# Shaping a nanobody interface on an Actinomycetota protein

A tryptophan set in a helix is the most distinctive residue of this binding site, which also includes a phenylalanine and a pair of adjacent aspartates. The target is an unannotated protein, or possibly one domain of it, from an Actinomycetota bacterium, and the binder is a nanobody of 122 residues.

Target sequence: MPYKNVELLINGMEDLPEYRLTLCSKVDPKRREQLLASSSQEVRSRIVFVNGMSEANYSEILDDSFALVTASKDEGFGIPVIEAMSRSIPVVLSDIPIFREVASAAGRFFNPDSPSVFALAIKSLEEIGSWQKASKTSLERAKAFSWDDSAGKLNLLIQGLRD

Starting nanobody: QVQLQESGGGLVQAGGSLRLSCAAAGRTSGIYDMGWFRQAPGKEREFVGTMRLSFDLTYYADSVKGRFIISRDNAKNTVYLQMNSLKPEDTAVYYCAAPRGSSPEPEDYEYWGQGTQVTVSS

The predicted pose of the binder on its target:
């Protein structure tokens, strides 16, 4: 599975009715249908696929995001996490050693086998002051890294439906 | 290119209330956060509170927590600061401000209004 447990995130959207999930990667139409196969029409309407190759467009999407999310069970997703943190965006990550090392205290971690735990981690940021504290902690953590150019990685963003 | 304009300041007795408004005009796309700041004469400008606009998520300085409430009108590019239980030490010029992009740091706030005076008499 090349997109590292994206189905879990989509399934968790059932518990996040006020949120949109944006996939910033090239996903062919057949794979899109596979990812959405078990989803209700309501959930499908909140999943957005974007060819996110423009740096300006991607930065704009990140700046408008509630959080960067990943349910990956494997290593190799560290650069998108650092990028989101450098733009003051909270990160909600599967609980694996590499993500704990990269995000440290800035990360919110969830069991990558549980869609409901993912949804609860997202909702924990809704408490008064929690989002702003997570945003500040992300920015401070990102200062420990030298930013390199990233390319070709699947980026998953969660956004609210209300403006 | 964003223009911010505060209104609603004035003179009020201690214990009273005021509501400030911040109207945004011009290129409002790309504004994701709005903050309120204040500056008393001879003092440095201090943070009052902020709102993440897409989600109405708020955060307040300890000195105003529980007394001040930030809100917004979804149909109007307007953010409000409801100030309750006012004290003489709340006397200041109040500014609304916004960073370019997403930033938690006051130093990154680039767009500022002209300010509105709030005076709380004892």
């Amino acid at each position: 599975m090349p997109y590292k447990n994206v189905e879990l995130l989509i399934n968790g959207m059932e518990d996040l009715p006020e949120y949109r999930l944006t996939l910033c990667s090239k996903v062919d139409p057949k794979r899109r249908e596979q990812l959405l196969a078990s989803s209700s029409q309501e959930v499908r309407s909140r999943i957005v696929f974007v060819n996110g190759m423009s740096e300006a467009n991607y930065s704009e999407i990140l700046d408008d995001s509630f959080a960067l999310v990943t349910a990956s069970k494997d290593e190799g997703f560290g650069i998108p996490v650092i990028e989101a943190m450098s733009r003051s965006i909270p990160v909600v990550l599967s609980d694996i050693p590499i993500f704990r090392e990269v995000a440290s205290a800035a990360g919110r971690f969830f069991n990558p086998d549980s869609p409901s735990v993912f949804a609860l981690a997202i909702k924990s940021l809704e408490e008064i002051g929690s989002w702003q504290k997570a945003s500040k902690t992300s920015l401070e953590r990102a200062k420990a890294f030298s930013w390199d150019d990233s390319a070709g990685k699947l980026n998953l963003l969660i956004q609210g439906l209300r403006d | 290119q964003v223009q911010l304009q505060e209104s609603g300041g004035g003179l009020v007795q201690a214990g009273g209330s005021l509501r400030l408004s911040c109207a945004a005009a011009g290129r409002t796309s790309g504004i994701y956060d709005m903050g309120w700041f204040r500056q008393a004469p001879g003092k440095e400008r201090e943070f009052v509170g902020t709102m993440r606009l897409s989600f109405d998520l708020t955060y307040y300085a300890d000195s105003v927590k529980g007394r001040f409430i930030i809100s917004r009108d979804n149909a109007k590019n307007t953010v409000y600061l409801q100030m309750n239980s006012l004290k003489p030490e709340d006397t200041a010029v109040y500014y609304c401000a916004a960073p370019r992009g997403s930033s938690p740091e006051p130093e990154d706030y680039e767009y500022w209004g002209q300010g509105t005076q709030v005076t709380v008499s004892s």

Residues are numbered sequentially along each chain, without an antibody numbering scheme. At the outset, the binder's CDR2 loop lies against target Trp131 and Phe66, CDR1 meets Asp63 and Asp64, and CDR3 reaches Lys136 and Leu139. Each round makes one mutation in the working design, the best variant so far. All structures and changes in binding are predictions, not measurements.

## 1. Phenylalanine 55 to threonine

Mutating phenylalanine 55 to threonine in CDR2 gives a much weaker predicted binder than the starting design. The phenylalanine ring rests against target Ser65 and Phe66, where a loop enters a strand. With threonine, the nanobody cannot be placed reliably on the target, which suggests that a short, polar side chain is a poor substitute for the ring.

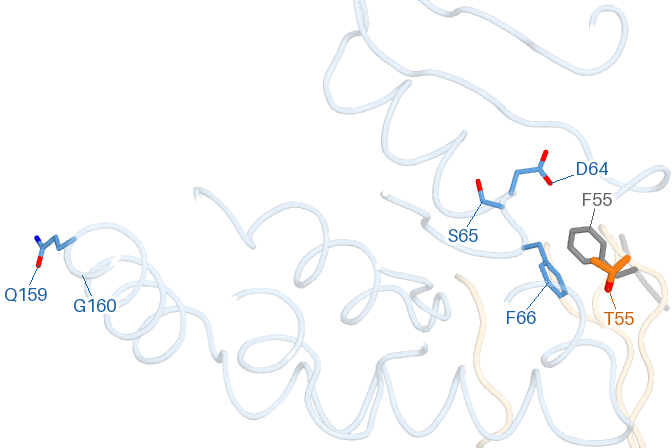
Phenylalanine 55 (gray) to threonine (orange), with target residues including Ser65 and Phe66 in blue. The close-ups each come from a single predicted structure, whose polar contacts are dashed; a bond that most other predictions lack is treated as absent in the text.

## 2. Phenylalanine 55 to arginine

Predicted engagement of the target wanes sharply on changing phenylalanine 55 to arginine. No dependable model of the complex emerges. Arginine has ample length to reach target Ser65 and Phe66, so the difficulty probably lies in offering a flexible, charged group to an aromatic neighbour.

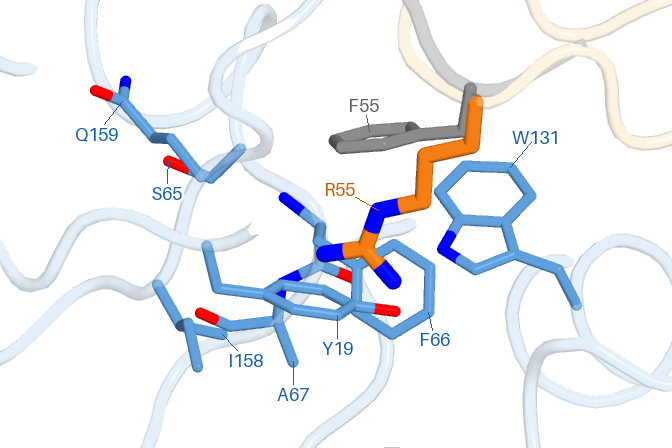
Phenylalanine 55 to arginine, superimposed on the earlier pose, near target Ser65, Phe66 and Trp131.

## 3. Tyrosine 59 to methionine

Changing tyrosine 59 to methionine in CDR2 is expected to make the nanobody a tighter binder, and Met59 enters the working design. Both side chains lie against target Gly129 and Gln132, where a loop leads into a helix, so the contacts alone do not explain the gain. Flexible methionine may simply follow this surface more closely than a rigid ring.

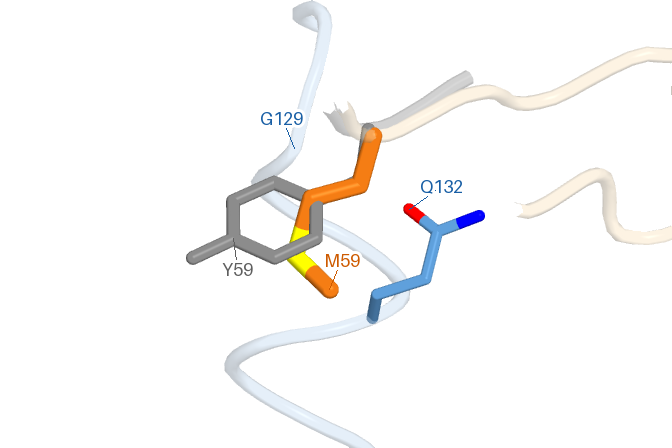
Tyrosine 59 to methionine beside target Gly129 and Gln132.

## 4. Threonine 50 to leucine

The CDR2 mutation threonine 50 to leucine is predicted to be highly detrimental to binding. Threonine touches target Gln132, whereas the leucine variant has no credible bound arrangement. Leucine is larger and lacks a hydroxyl, and it may crowd a glutamine that already meets binder Leu57 and Met59.

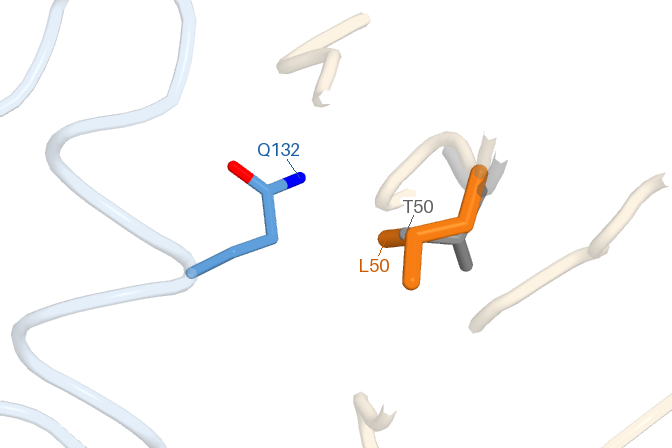
Threonine 50 to leucine next to target Gln132.

## 5. Tyrosine 32 to tryptophan

As a variant of the working design, tyrosine 32 to tryptophan is a far weaker binder in the prediction. This CDR1 tyrosine sits against the target's helical Asp63 and Asp64. With tryptophan the placement of the nanobody becomes uncertain, perhaps because the broader indole does not fit beside the acidic pair.

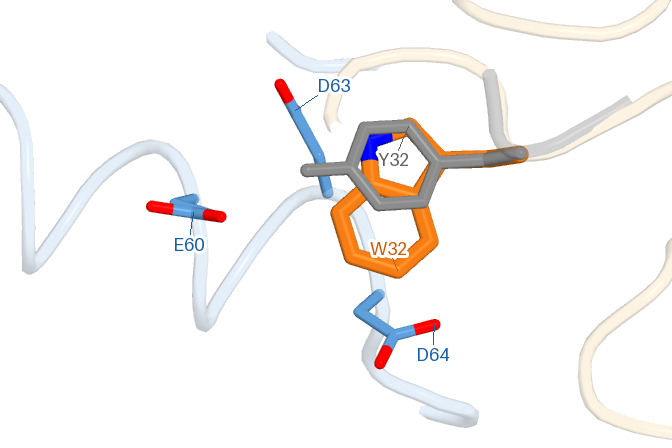
Tyrosine 32 to tryptophan, overlaid on the earlier pose, with target Glu60, Asp63 and Asp64.

## 6. Phenylalanine 55 to leucine

Modelled engagement falls steeply with the mutation of phenylalanine 55 to leucine. Although leucine is also hydrophobic, it yields no trustworthy complex. Taken with threonine and arginine, this implies that the surface at target Ser65 and Phe66 favors a flat aromatic ring, and that hydrophobicity alone is insufficient.

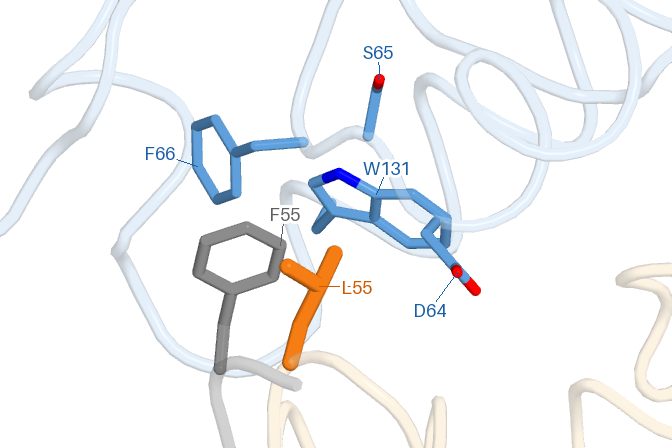
Phenylalanine 55 to leucine among target Asp64, Ser65, Phe66 and Trp131.

## 7. Serine 29 to tyrosine

Mutating serine 29 to tyrosine in CDR1 is predicted to loosen binding. Serine has no persistent contact with the target, while tyrosine reaches Glu60 and forms a hydrogen bond. Elsewhere, however, binder Ser102 loses its contact with target Asp63. The new bond, which must compete with water, apparently does not offset the disturbance, and Ser29 stays.

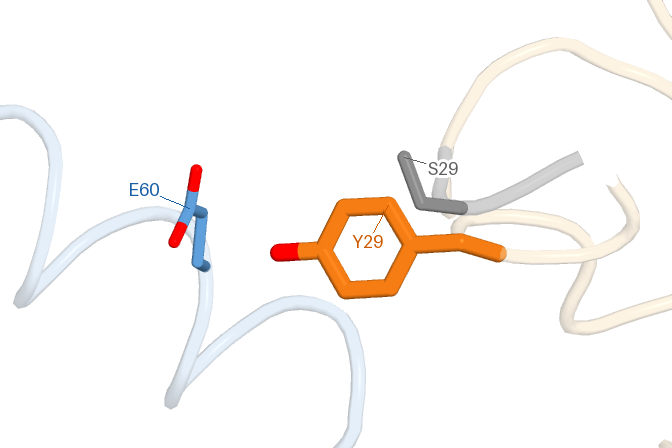
Serine 29 to tyrosine with target Glu60.

## 8. Leucine 57 to valine

Leucine 57 to valine, in CDR2, is expected to be detrimental to binding. Leucine nestles against target Phe66, Glu126 and Trp131, and its backbone forms a hydrogen bond with Gln132. Valine keeps that bond and the tryptophan contact but loses the other two partners, probably because it is one carbon shorter and branches closer to the backbone.

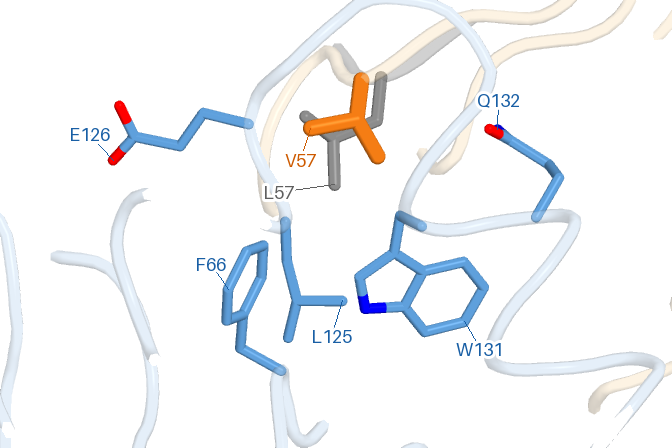
Leucine 57 to valine amid target Phe66, Glu126, Trp131 and Gln132.

## 9. Serine 102 to glutamate

The CDR3 variant serine 102 to glutamate is computed to be a much weaker binder. Serine touches target Asp63 and bonds through its backbone to Ser88. Glutamate meets Asp63 and Arg87 but lacks that bond, and it brings a negative charge close to the aspartate.

The effects spread: binder Pro104 leaves target Lys136 and Leu139, and binder Arg52 loses its hydrogen bond to the Ser65 backbone, although binder Glu105 gains contact with Lys136. Repulsion and added bulk plausibly displace the loop.

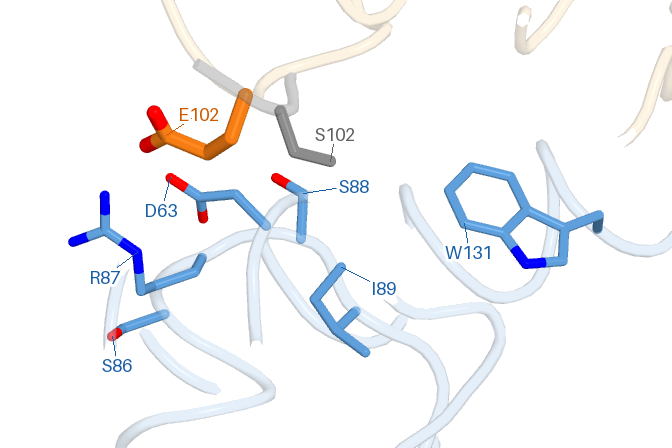
Serine 102 to glutamate near target Asp63, Arg87 and Ser88.

## 10. Leucine 57 to aspartate

Predicted engagement drops greatly on mutating leucine 57 to aspartate, and no binding mode can be assigned with confidence. In leucine's place, a carboxylate would face the rings of target Phe66 and Trp131 and the like charge of Glu126. It would probably shed water without finding a compensating partner.

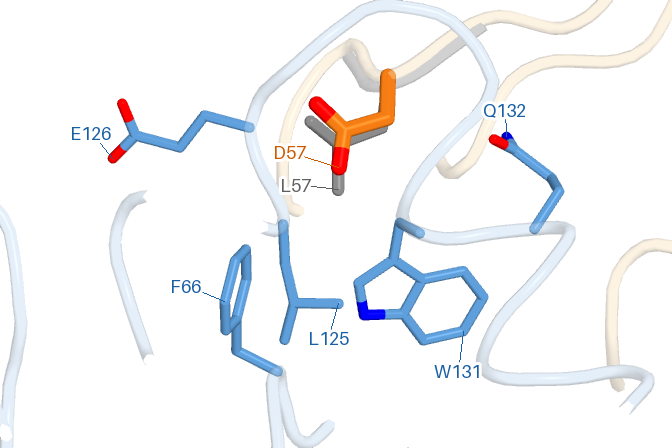
Leucine 57 to aspartate, placed on the earlier pose, with target Phe66, Glu126 and Trp131.

## 11. Leucine 57 to serine

Changing leucine 57 to serine is expected to make the nanobody a far looser binder. Its position on the target is again unresolved. Since serine is neutral, charge cannot account for every loss here, and the likelier common cause is the removal of leucine's nonpolar fit against target Phe66 and Trp131.

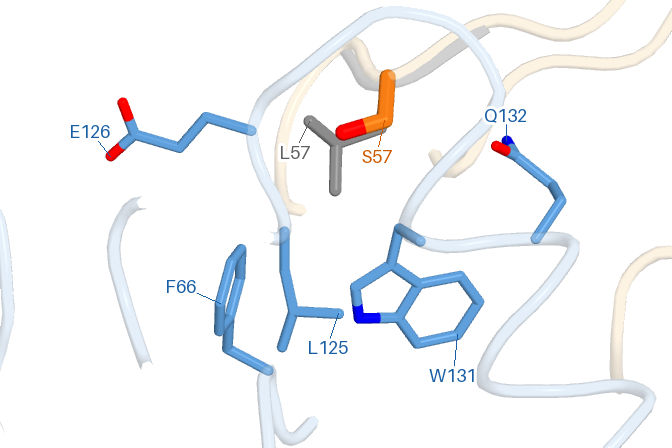
Leucine 57 to serine, superimposed on the earlier pose, beside target Phe66, Glu126 and Trp131.

## 12. Glycine 101 to aspartate

The CDR3 mutation glycine 101 to aspartate is predicted to harm binding. Glycine only grazes target Asp63, and aspartate makes no lasting contact at all. The hydrogen bond from binder Arg52 to the backbone of target Ser65 also disappears. An acid may be unwelcome near Asp63, or the loop may depend on glycine's conformational freedom.

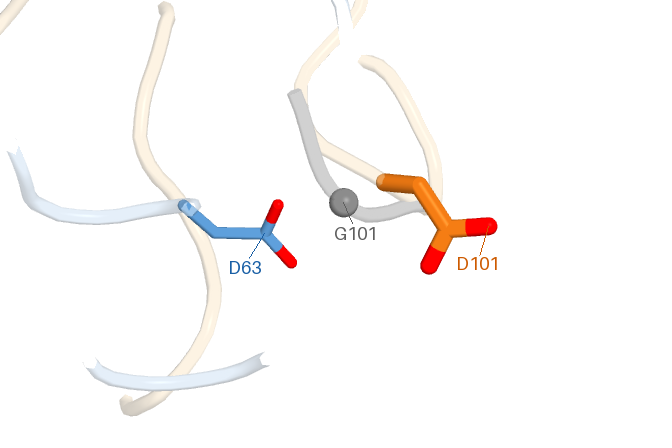
Glycine 101 to aspartate with target Asp63.

## 13. Serine 102 to threonine

Mutating serine 102 to threonine gives a stronger predicted binder, and Thr102 joins Met59 in the working design. Threonine preserves the contact with target Asp63 and the backbone bond to Ser88, while adding a hydrogen bond to the backbone of Arg87. Its methyl group may orient the hydroxyl for this bond, without the length or charge of glutamate.

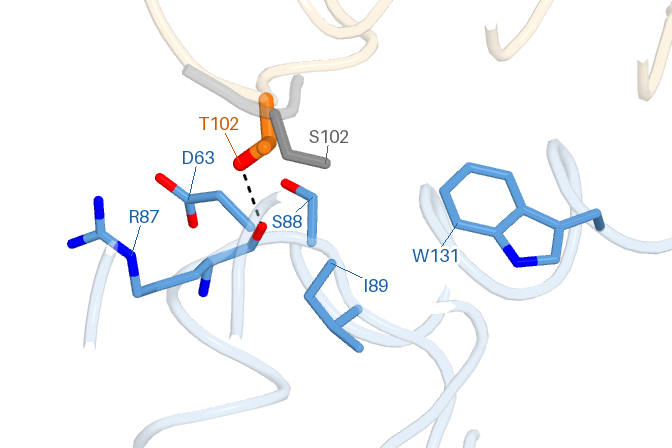
Serine 102 to threonine beside target Asp63, Arg87 and Ser88.

## 14. Glutamate 105 to leucine

Modelled engagement intensifies on changing glutamate 105 to leucine in CDR3, and the mutation is carried forward. Glutamate lies near the like charge of target Glu140, whereas leucine settles against Lys136 and Leu139. Binder Pro104 also gains contact with target Ser88, as Thr102 gives up its backbone bond to that residue. The benefit probably combines relief of repulsion with nonpolar contact, to which the hydrocarbon stem of a lysine can contribute.

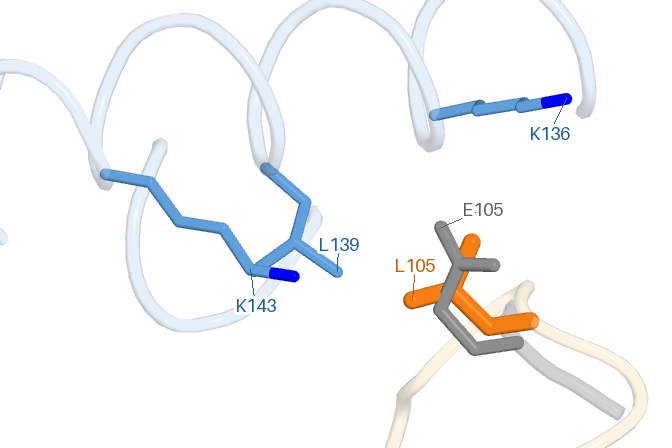
Glutamate 105 to leucine alongside target Lys136, Leu139 and Lys143.

## 15. Leucine 57 to lysine

Leucine 57 to lysine is computed to be severely detrimental to binding, so leucine is retained. Lysine could in principle pair with target Glu126, but no convincing complex results. As with aspartate and serine, a polar group seems unable to replace leucine against target Phe66 and Trp131.

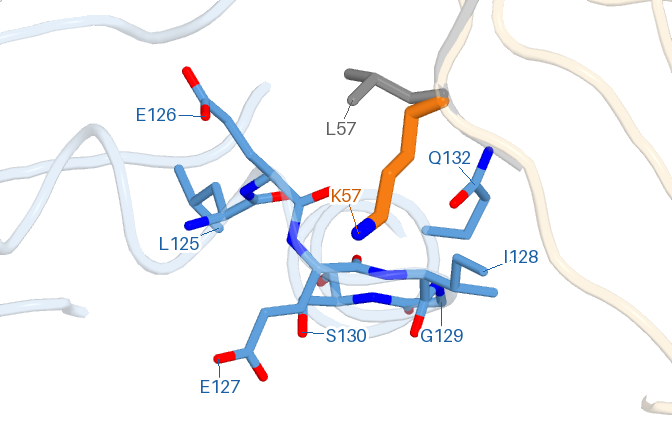
Leucine 57 to lysine, overlaid on the earlier pose, near target Leu125, Glu126 and Gln132.

## The resulting design and the target's preferences

The best design combines tyrosine 59 to methionine, serine 102 to threonine and glutamate 105 to leucine. It is predicted to bind far better than the starting nanobody, and its interface is modelled with confidence.

Final sequence: QVQLQESGGGLVQAGGSLRLSCAAAGRTSGIYDMGWFRQAPGKEREFVGTMRLSFDLTMYADSVKGRFIISRDNAKNTVYLQMNSLKPEDTAVYYCAAPRGTSPLPEDYEYWGQGTQVTVSS

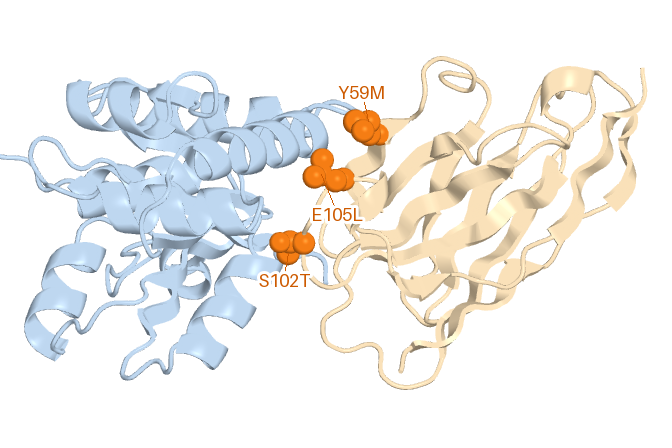
The final complex, with the target in pale blue, the binder in pale orange and the side chains that differ from the start as orange spheres.

The predictions favor an interface carried largely by CDR2. Binder position 55 prefers a phenylalanine ring against target Ser65 and Phe66, and in the final complex this ring also meets Gln159 and Gly160. Position 57 prefers the nonpolar reach of leucine toward target Phe66, Glu126 and Trp131, while methionine suits position 59 better than tyrosine. Hydrogen bonds from binder Arg52, Ser54 and Thr58 to target Asp63, Asp64 and Gly129, respectively, accompany these contacts, though no mutation tests their importance.

In CDR3, the predictions favor glycine at 101, a small hydroxyl-bearing side chain at 102, preferably threonine, and a hydrophobic residue at 105 that joins Pro104 against target Lys136 and Leu139. They disfavor acids at these three positions, near target Asp63 or Glu140. They also argue against smaller or charged residues at binder positions 55 and 57, and against added bulk at 29, 32 and 50, although that last inference rests on a single substitution at each site.